# Side-chain changes in a minibinder against a hemerythrin-like protein

The target is a hemerythrin-like domain-containing protein from Gammaproteobacteria.

Target sequence: MTTSTRIILNADTIPRVDIDFMNNTHVEEIEMVKKLGKLVVAYQESAMPTKSETNAITQSLEKWLQHTEAHFERENVLMRETNFPVYLVHSGEHETALEQMARVVKAWQNGNDIDSIAEYVFNLWPAWFNSHVDSMDMITARFAVMNGFDSQSTPQE

Starting binder sequence: SKAKREAINNIDKLMDFWRQMAKTEEDKAGYRKEKAKWLVIKGNGETSLAELQAFLMEVVKEFLKALKANIAEKARRGQ

Modelled complex:
Amino acid sequence: MTTSTRIILNADTIPRVDIDFMNNTHVEEIEMVKKLGKLVVAYQESAMPTKSETNAITQSLEKWLQHTEAHFERENVLMRETNFPVYLVHSGEHETALEQMARVVKAWQNGNDIDSIAEYVFNLWPAWFNSHVDSMDMITARFAVMNGFDSQSTPQE
Amino acid sequence: SKAKREAINNIDKLMDFWRQMAKTEEDKAGYRKEKAKWLVIKGNGETSLAELQAFLMEVVKEFLKALKANIAEKARRGQ
């Protein structure tokens, strides 16, 4: 069993931004990742992981990837609607993050590489997510509101 | 080229956004330093697209540094 220190994001401690749909989606994503983390620990502790345990991780990963793709596209639409000057940098970070997530999903699908998921879920993703929200999402939301976007609205998908 | 005009436009917009956000003299000093560099770069007709994009990234980094320093200073004052 792993004894490594887990990095756990809490929705109460991540930076909030000036736009409601972004904050709500960030909370949803953290809760999805926390649920996946519990599945990963149970899988790593199992001497003989069951098909049900494997399928639960697969379904959680696929749902998380779909949620992330949709959220990043909503942010990209927001940036295009507001003519955000740092669009290419912010959307480039989205592309890089999706590529990394897809590689983790593929490694799981090809060989049930639980250790790669554990490293991603407990170390790599939490550090990236907190940094990305506290930088790119923060200035994106601030710029949008200062240019007239209603903080309670959602951009068209 | 179109790509260069877009890069220049984006740097100009980001610099204007930073100017609007800067409130203390310390915030404004960071802005003025990068603005001075920008005016030299913008005036140079030989600046490549890659150089413009690299400067945009520098401005993003410096603006975020200034924004986080302002947040940290407000936290100290609240003590």
């Amino acid at each position: 069993m792993t004894t490594s220190t887990r990095i756990i994001l809490n929705a109460d401690t991540i930076p909030r931004v000036d736009i409601d749909f972004m904050n709500n989606t960030h909370v949803e994503e953290i809760e999805m990742v926390k649920k996946l983390g519990k599945l990963v620990v149970a899988y790593q502790e199992s001497a003989m992981p069951t098909k049900s345990e494997t399928n639960a991780i697969t379904q959680s990963l696929e749902k998380w990837l779909q949620h992330t793709e949709a959220h990043f596209e909503r942010e990209n639409v927001l940036m295009r609607e507001t003519n955000f000057p740092v669009y290419l940098v912010h959307s480039g970070e989205h592309e890089t993050a999706l590529e990394q997530m897809a590689r983790v999903v593929k490694a799981w699908q090809n060989g049930n590489d639980i250790d790669s998921i554990a490293e991603y879920v407990f170390n790599l993703w939490p550090a990236w997510f907190n940094s990305h929200v506290d930088s790119m999402d923060m200035i994106t939301a601030r710029f949008a509101v200062m240019n007239g976007f209603d903080s309670q609205s959602t951009p068209q998908e | 080229s179109k790509a260069k005009r877009e890069a220049i436009n984006n740097i100009d917009k980001l610099m204007d956004f930073w100017r609007q956000m800067a409130k203390t003299e310390e915030d404004k000093a960071g802005y003025r330093k990068e603005k001075a560099k920008w005016l030299v770069i913008k005036g140079n007709g030989e600046t490549s697209l890659a150089e413009l994009q690299a400067f945009l990234m520098e401005v993003v980094k410096e603006f975020l540094k200034a924004l986080k320093a302002n947040i940290a200073e407000k936290a100290r004052r609240g003590q």

All structures and binding outcomes here are computed predictions, with no affinity measurement behind them.

## Contacts along helices 1 and 3

The first design carries L67I, in binder helix 3, and is predicted to bind about as well as the start. Leucine and isoleucine both only graze target M138 and I139, so moving the branch adds no evident packing. The starting sequence is retained.

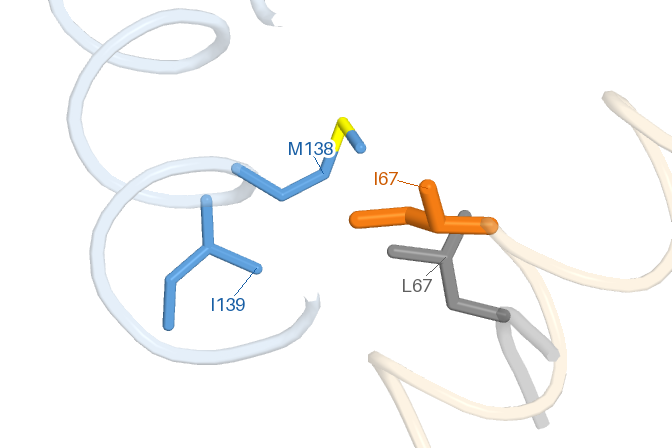
L67I beside target M138 and I139, with the old side chain gray, the new one orange and target residues blue. Throughout, dashed lines are the polar contacts of just the one model drawn; only those that persist from model to model count as bonds in the text.

V60K, also in helix 3, is predicted to weaken binding greatly. Valine rests against target V86, whereas the lysine design cannot be placed reliably on the target. Burying a charge against a nonpolar surface is the likely cost.

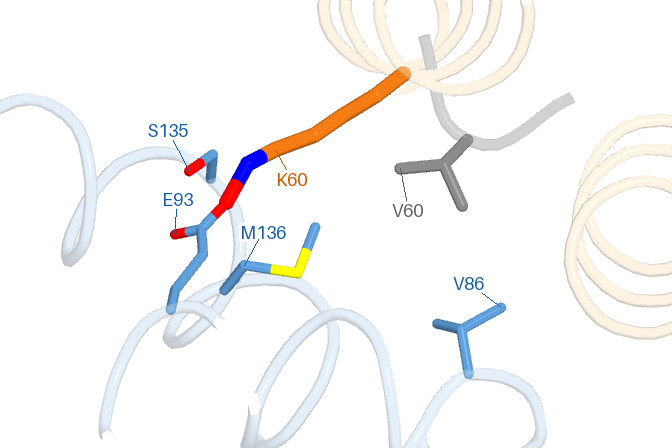
V60K with target V86, E93, S135 and M136.

In helix 1, M21L leaves predicted binding essentially unchanged and is not kept. Methionine lies against target R142 and M146, while the shorter leucine holds only M146, suggesting that this contact with the arginine is dispensable.

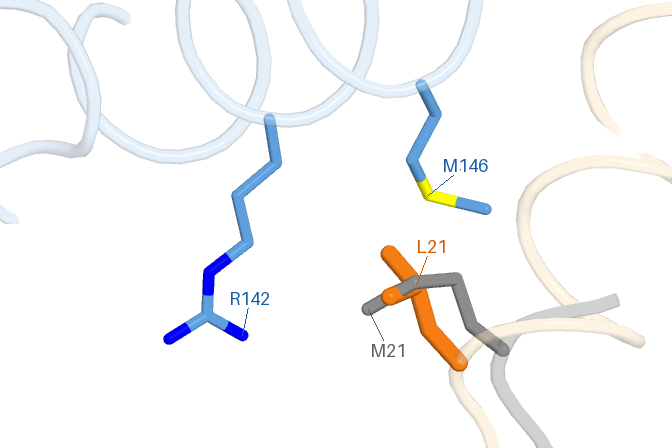
M21L beside target R142 and M146.

N70D, in helix 3, is predicted to strengthen binding. Asparagine has no consistent partner, while aspartate lightly touches target R142, whose positive charge plausibly attracts it. Binder L67 now also packs against R142, and binder K68 gains a hydrogen bond to the backbone of target D134. This becomes the best design so far, and N70D is carried forward.

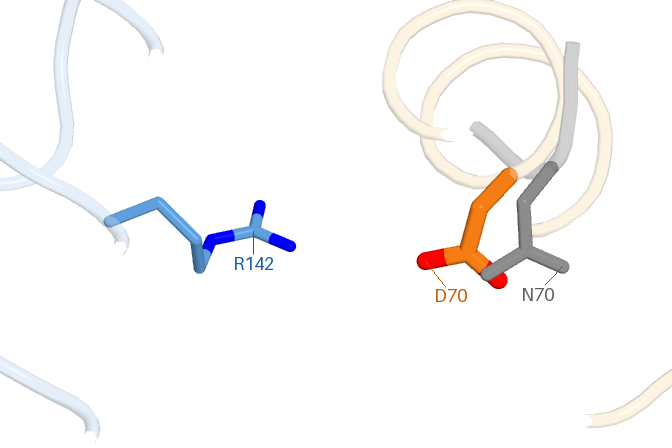
N70D near target R142, with the old binder laid onto the new pose.

## Along the face of helix 3

Adding L56F makes the design less likely to bind, by the model. Leucine skims target loop residues P85 and V86, and phenylalanine settles against V86. However, binder N10 leaves target P85 and binder K68 loses its hydrogen bond, so accommodating the ring may disturb the wider fit.

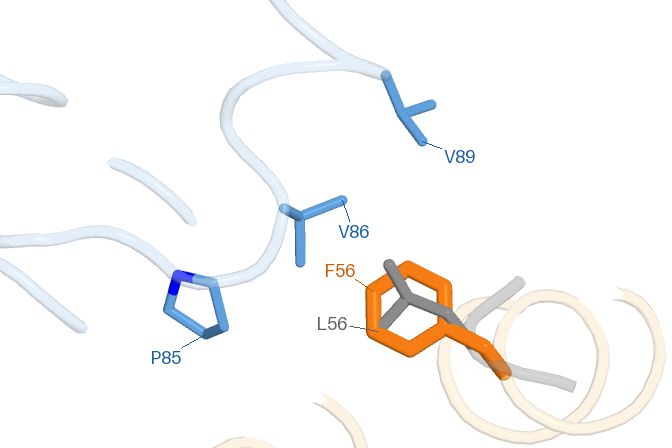
L56F with target P85, V86 and V89.

L64D is predicted to diminish binding sharply. Leucine sits against target S135, but with aspartate no dependable bound arrangement emerges. A carboxylate here would probably have to shed water, and would lie close to the like charge of target D134.

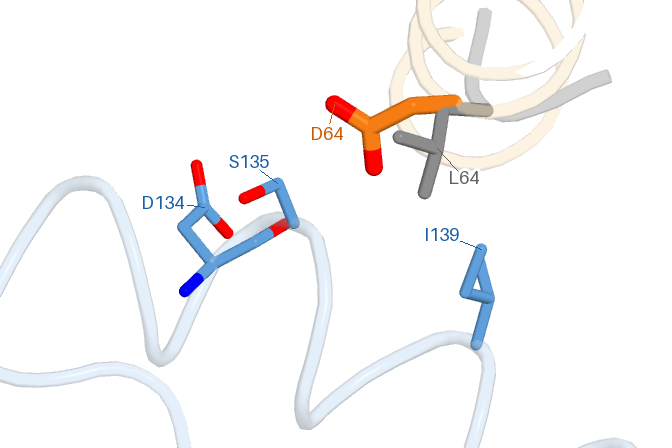
L64D with target D134, S135 and I139.

With I71W, the design is about as likely to bind as the best design so far, by the model. Isoleucine brushes target M138 and R142, while tryptophan spreads over target R16, V17, D18 and M138. Binder K74 gains a salt bridge to target D18 and binder L67 reaches target I139, though binder K68 loses its hydrogen bond. The broader footprint brings no clear benefit, and I71 stays.

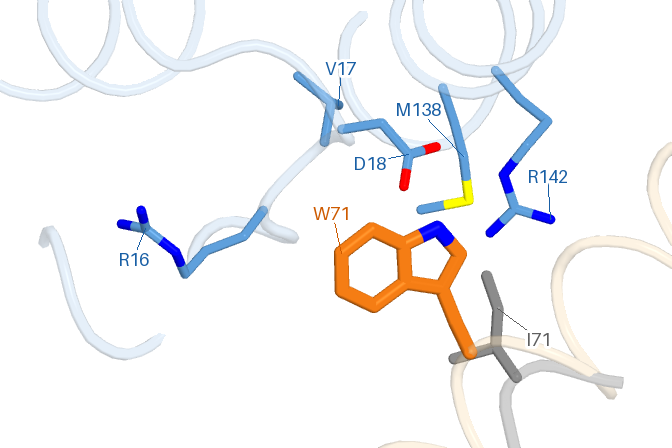
I71W among target R16, V17, D18, M138 and R142.

K68Y is predicted to weaken binding. Lysine holds target D134 through packing, a salt bridge and the backbone hydrogen bond, whereas tyrosine lies against target S135. The binder shifts, and its N10, K13 and L67 lose contacts with target P85, N83 and R142, respectively.

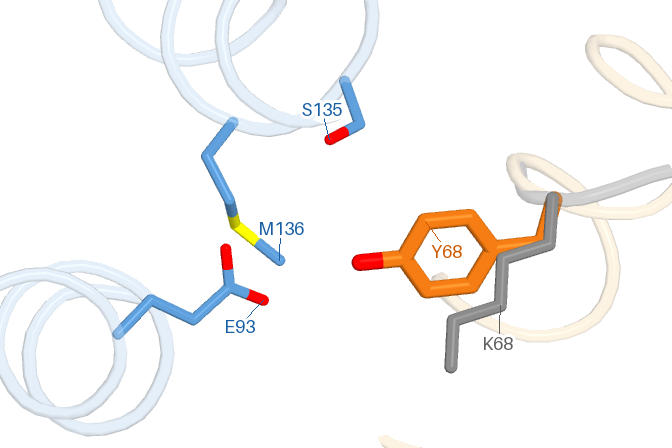
K68Y with target E93, S135 and M136, the old binder laid onto the new pose.

K68T, at the same position, is predicted to diminish binding. Threonine finds no lasting partner, and binder L67 leaves target R142, although binder Q20 gains target M146. Since both a large and a small neutral residue fall short, lysine's charge and reach appear to matter.

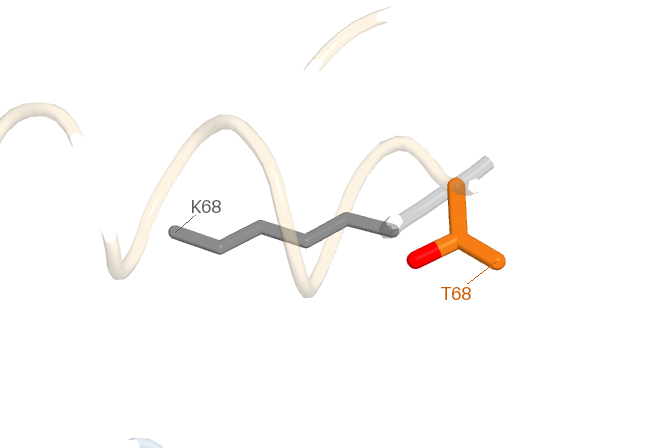
K68T, with the old binder laid onto the new pose.

## The target loop and its neighbouring helices

L14K, in helix 1, makes the design far less likely to bind, by the model. Leucine covers target P85, and the lysine design has no well-defined placement. As with V60K, this nonpolar stretch of loop seems to tolerate a charge poorly.

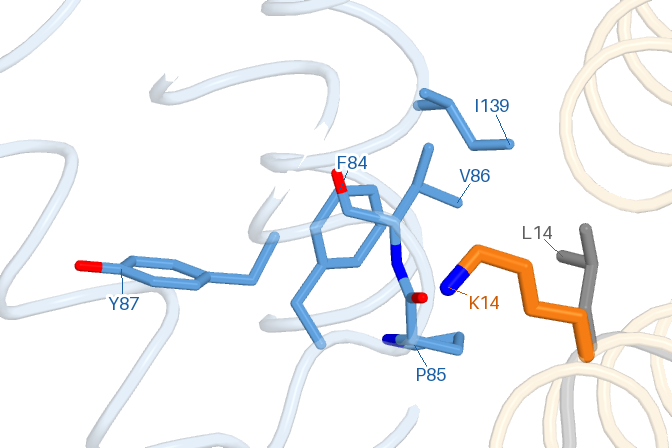
L14K laid onto the earlier design's pose, with target F84, P85, V86, Y87 and I139.

In helix 3, M57W is predicted to weaken binding. Tryptophan keeps methionine's contact with target V89 and adds target M136, while binder L67 gains target I139. Binder K68 loses its hydrogen bond, but that also happens with I71W at no net cost, so the contacts do not readily explain the result.

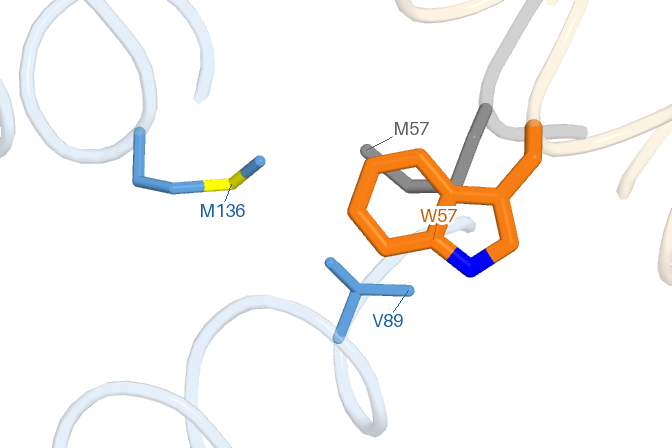
M57W beside target V89 and M136.

F17W enlarges a helix 1 aromatic and is predicted to diminish binding. Phenylalanine fits against target R142, F143 and M146, and tryptophan trades M146 for target I139. Binder M21 and F63 lose target R142 and I139, respectively, suggesting that the larger ring crowds its neighbours.

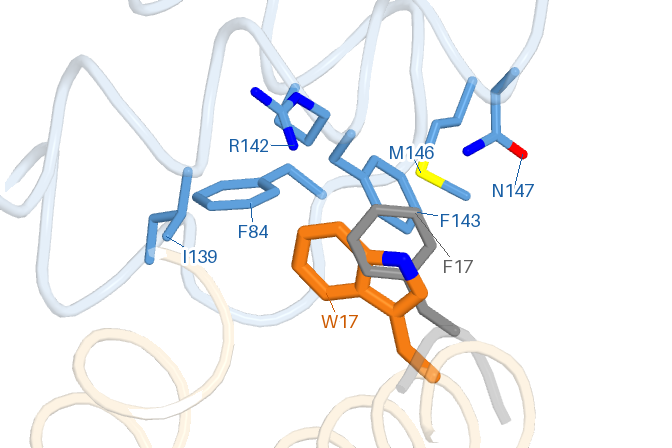
F17W among target F84, I139, R142, F143, M146 and N147.

M57I has little effect on predicted binding and is not adopted. Isoleucine only just reaches target V89, and binder L67 slips from target R142. Methionine's close packing against V89 therefore seems inessential.

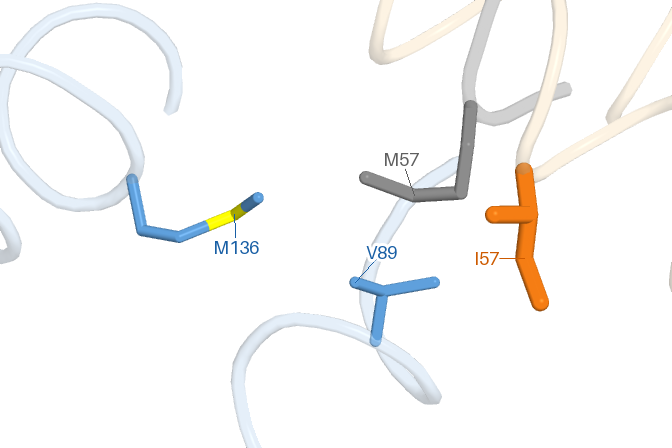
M57I beside target V89 and M136.

## The target helix from D134 to R142

L64Q is predicted to weaken binding severely. Glutamine preserves the contact with target S135 and hydrogen-bonds to the backbone of target D134, while binder K68 loses its own bond to that backbone. Together with L64D, this suggests that the site needs a nonpolar side chain, and that even an uncharged polar group is costly.

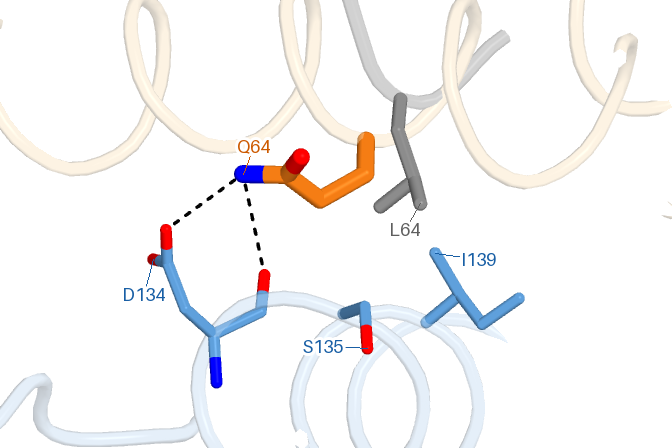
L64Q with target D134, S135 and I139.

The L67A design is less likely to bind, by the model. Leucine leans on target R142, whereas alanine makes no persistent contact, and the hydrogen bonds from binder K13 and K68 to the target backbone disappear. A methyl group is probably too small to support the helix here.

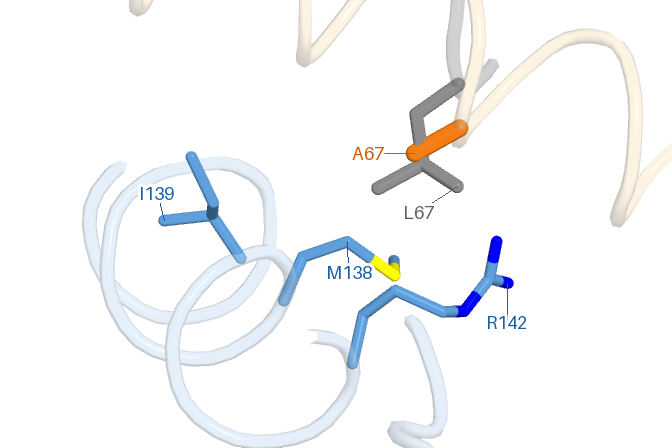
L67A with target M138, I139 and R142.

L67I, now made alongside N70D, is predicted to boost binding greatly. Where leucine packs against target R142, isoleucine engages M138 and I139 as well. Binder V60 gains target I139 and binder K68 gains target M138, although binder M21 leaves R142. The same change is neutral in the starting sequence, so D70 may seat the helix where isoleucine's shape becomes useful. L67I/N70D is now the best design so far.

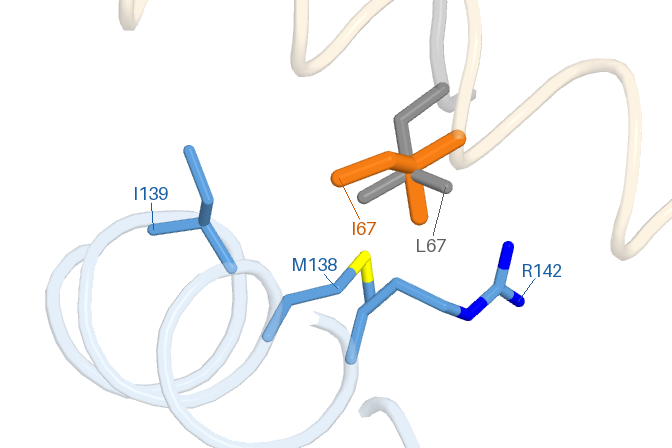
L67I with target M138, I139 and R142.

On this background, V60Y is predicted to diminish binding steeply. Tyrosine retains valine's contacts with target V86 and I139 and adds M136, while binder N10 and M21 also gain contacts. Yet binder L64 loses target M138 and I139, and binder I67 loses target R142. The ring may wedge helix 3 away from the target helix.

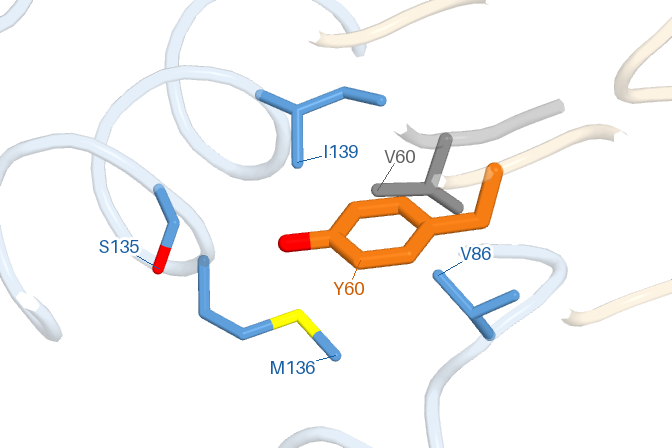
V60Y among target V86, S135, M136 and I139.

F63T, in helix 3, is predicted to strengthen binding and is kept. Threonine meets target I139 as phenylalanine does, while binder L14 gains target V86 and binder V60 loses I139. The smaller residue may let helix 1 settle onto the loop, though the contacts do not establish this.

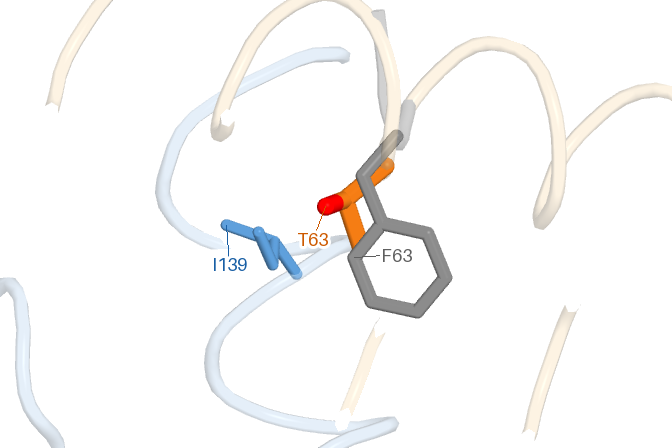
F63T beside target I139.

## The interface as a whole

The best design overall is F63T/L67I/N70D, which is far more likely to bind than the start, by the model. Its interface is confidently predicted and includes a salt bridge between binder D70 and target R142.

Final binder sequence: SKAKREAINNIDKLMDFWRQMAKTEEDKAGYRKEKAKWLVIKGNGETSLAELQAFLMEVVKETLKAIKADIAEKARRGQ

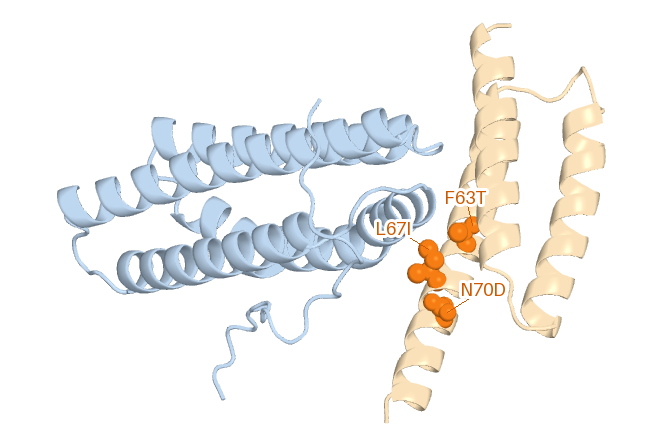
The final complex, with the target pale blue, the binder pale orange and side chains that differ from the start as orange spheres.

The predictions favor a compact, largely nonpolar binder face with complementary charges beside it. Binder L14 and V60 cover target P85 and V86, binder L64 and I67 meet target M138 and I139, and binder F17 fits against target R142, F143 and M146. Threonine is preferred to phenylalanine at binder position 63, and isoleucine to leucine at 67 once D70 is present. Lysine at 68 and aspartate at 70 pair with target D134 and R142, respectively. Binder positions 21, 57 and 71 tolerate leucine, isoleucine and tryptophan, in that order, without a predicted gain.

The predictions most strongly disfavor lysine at binder position 14 or 60, tyrosine at 60, and aspartate or glutamine at 64. They also argue against added aromatic bulk at 17, 56 or 57, truncation at 67, and replacing K68 with a neutral residue. On this target, a side chain that preserves its neighbours' packing appears more valuable than one that simply touches more surface.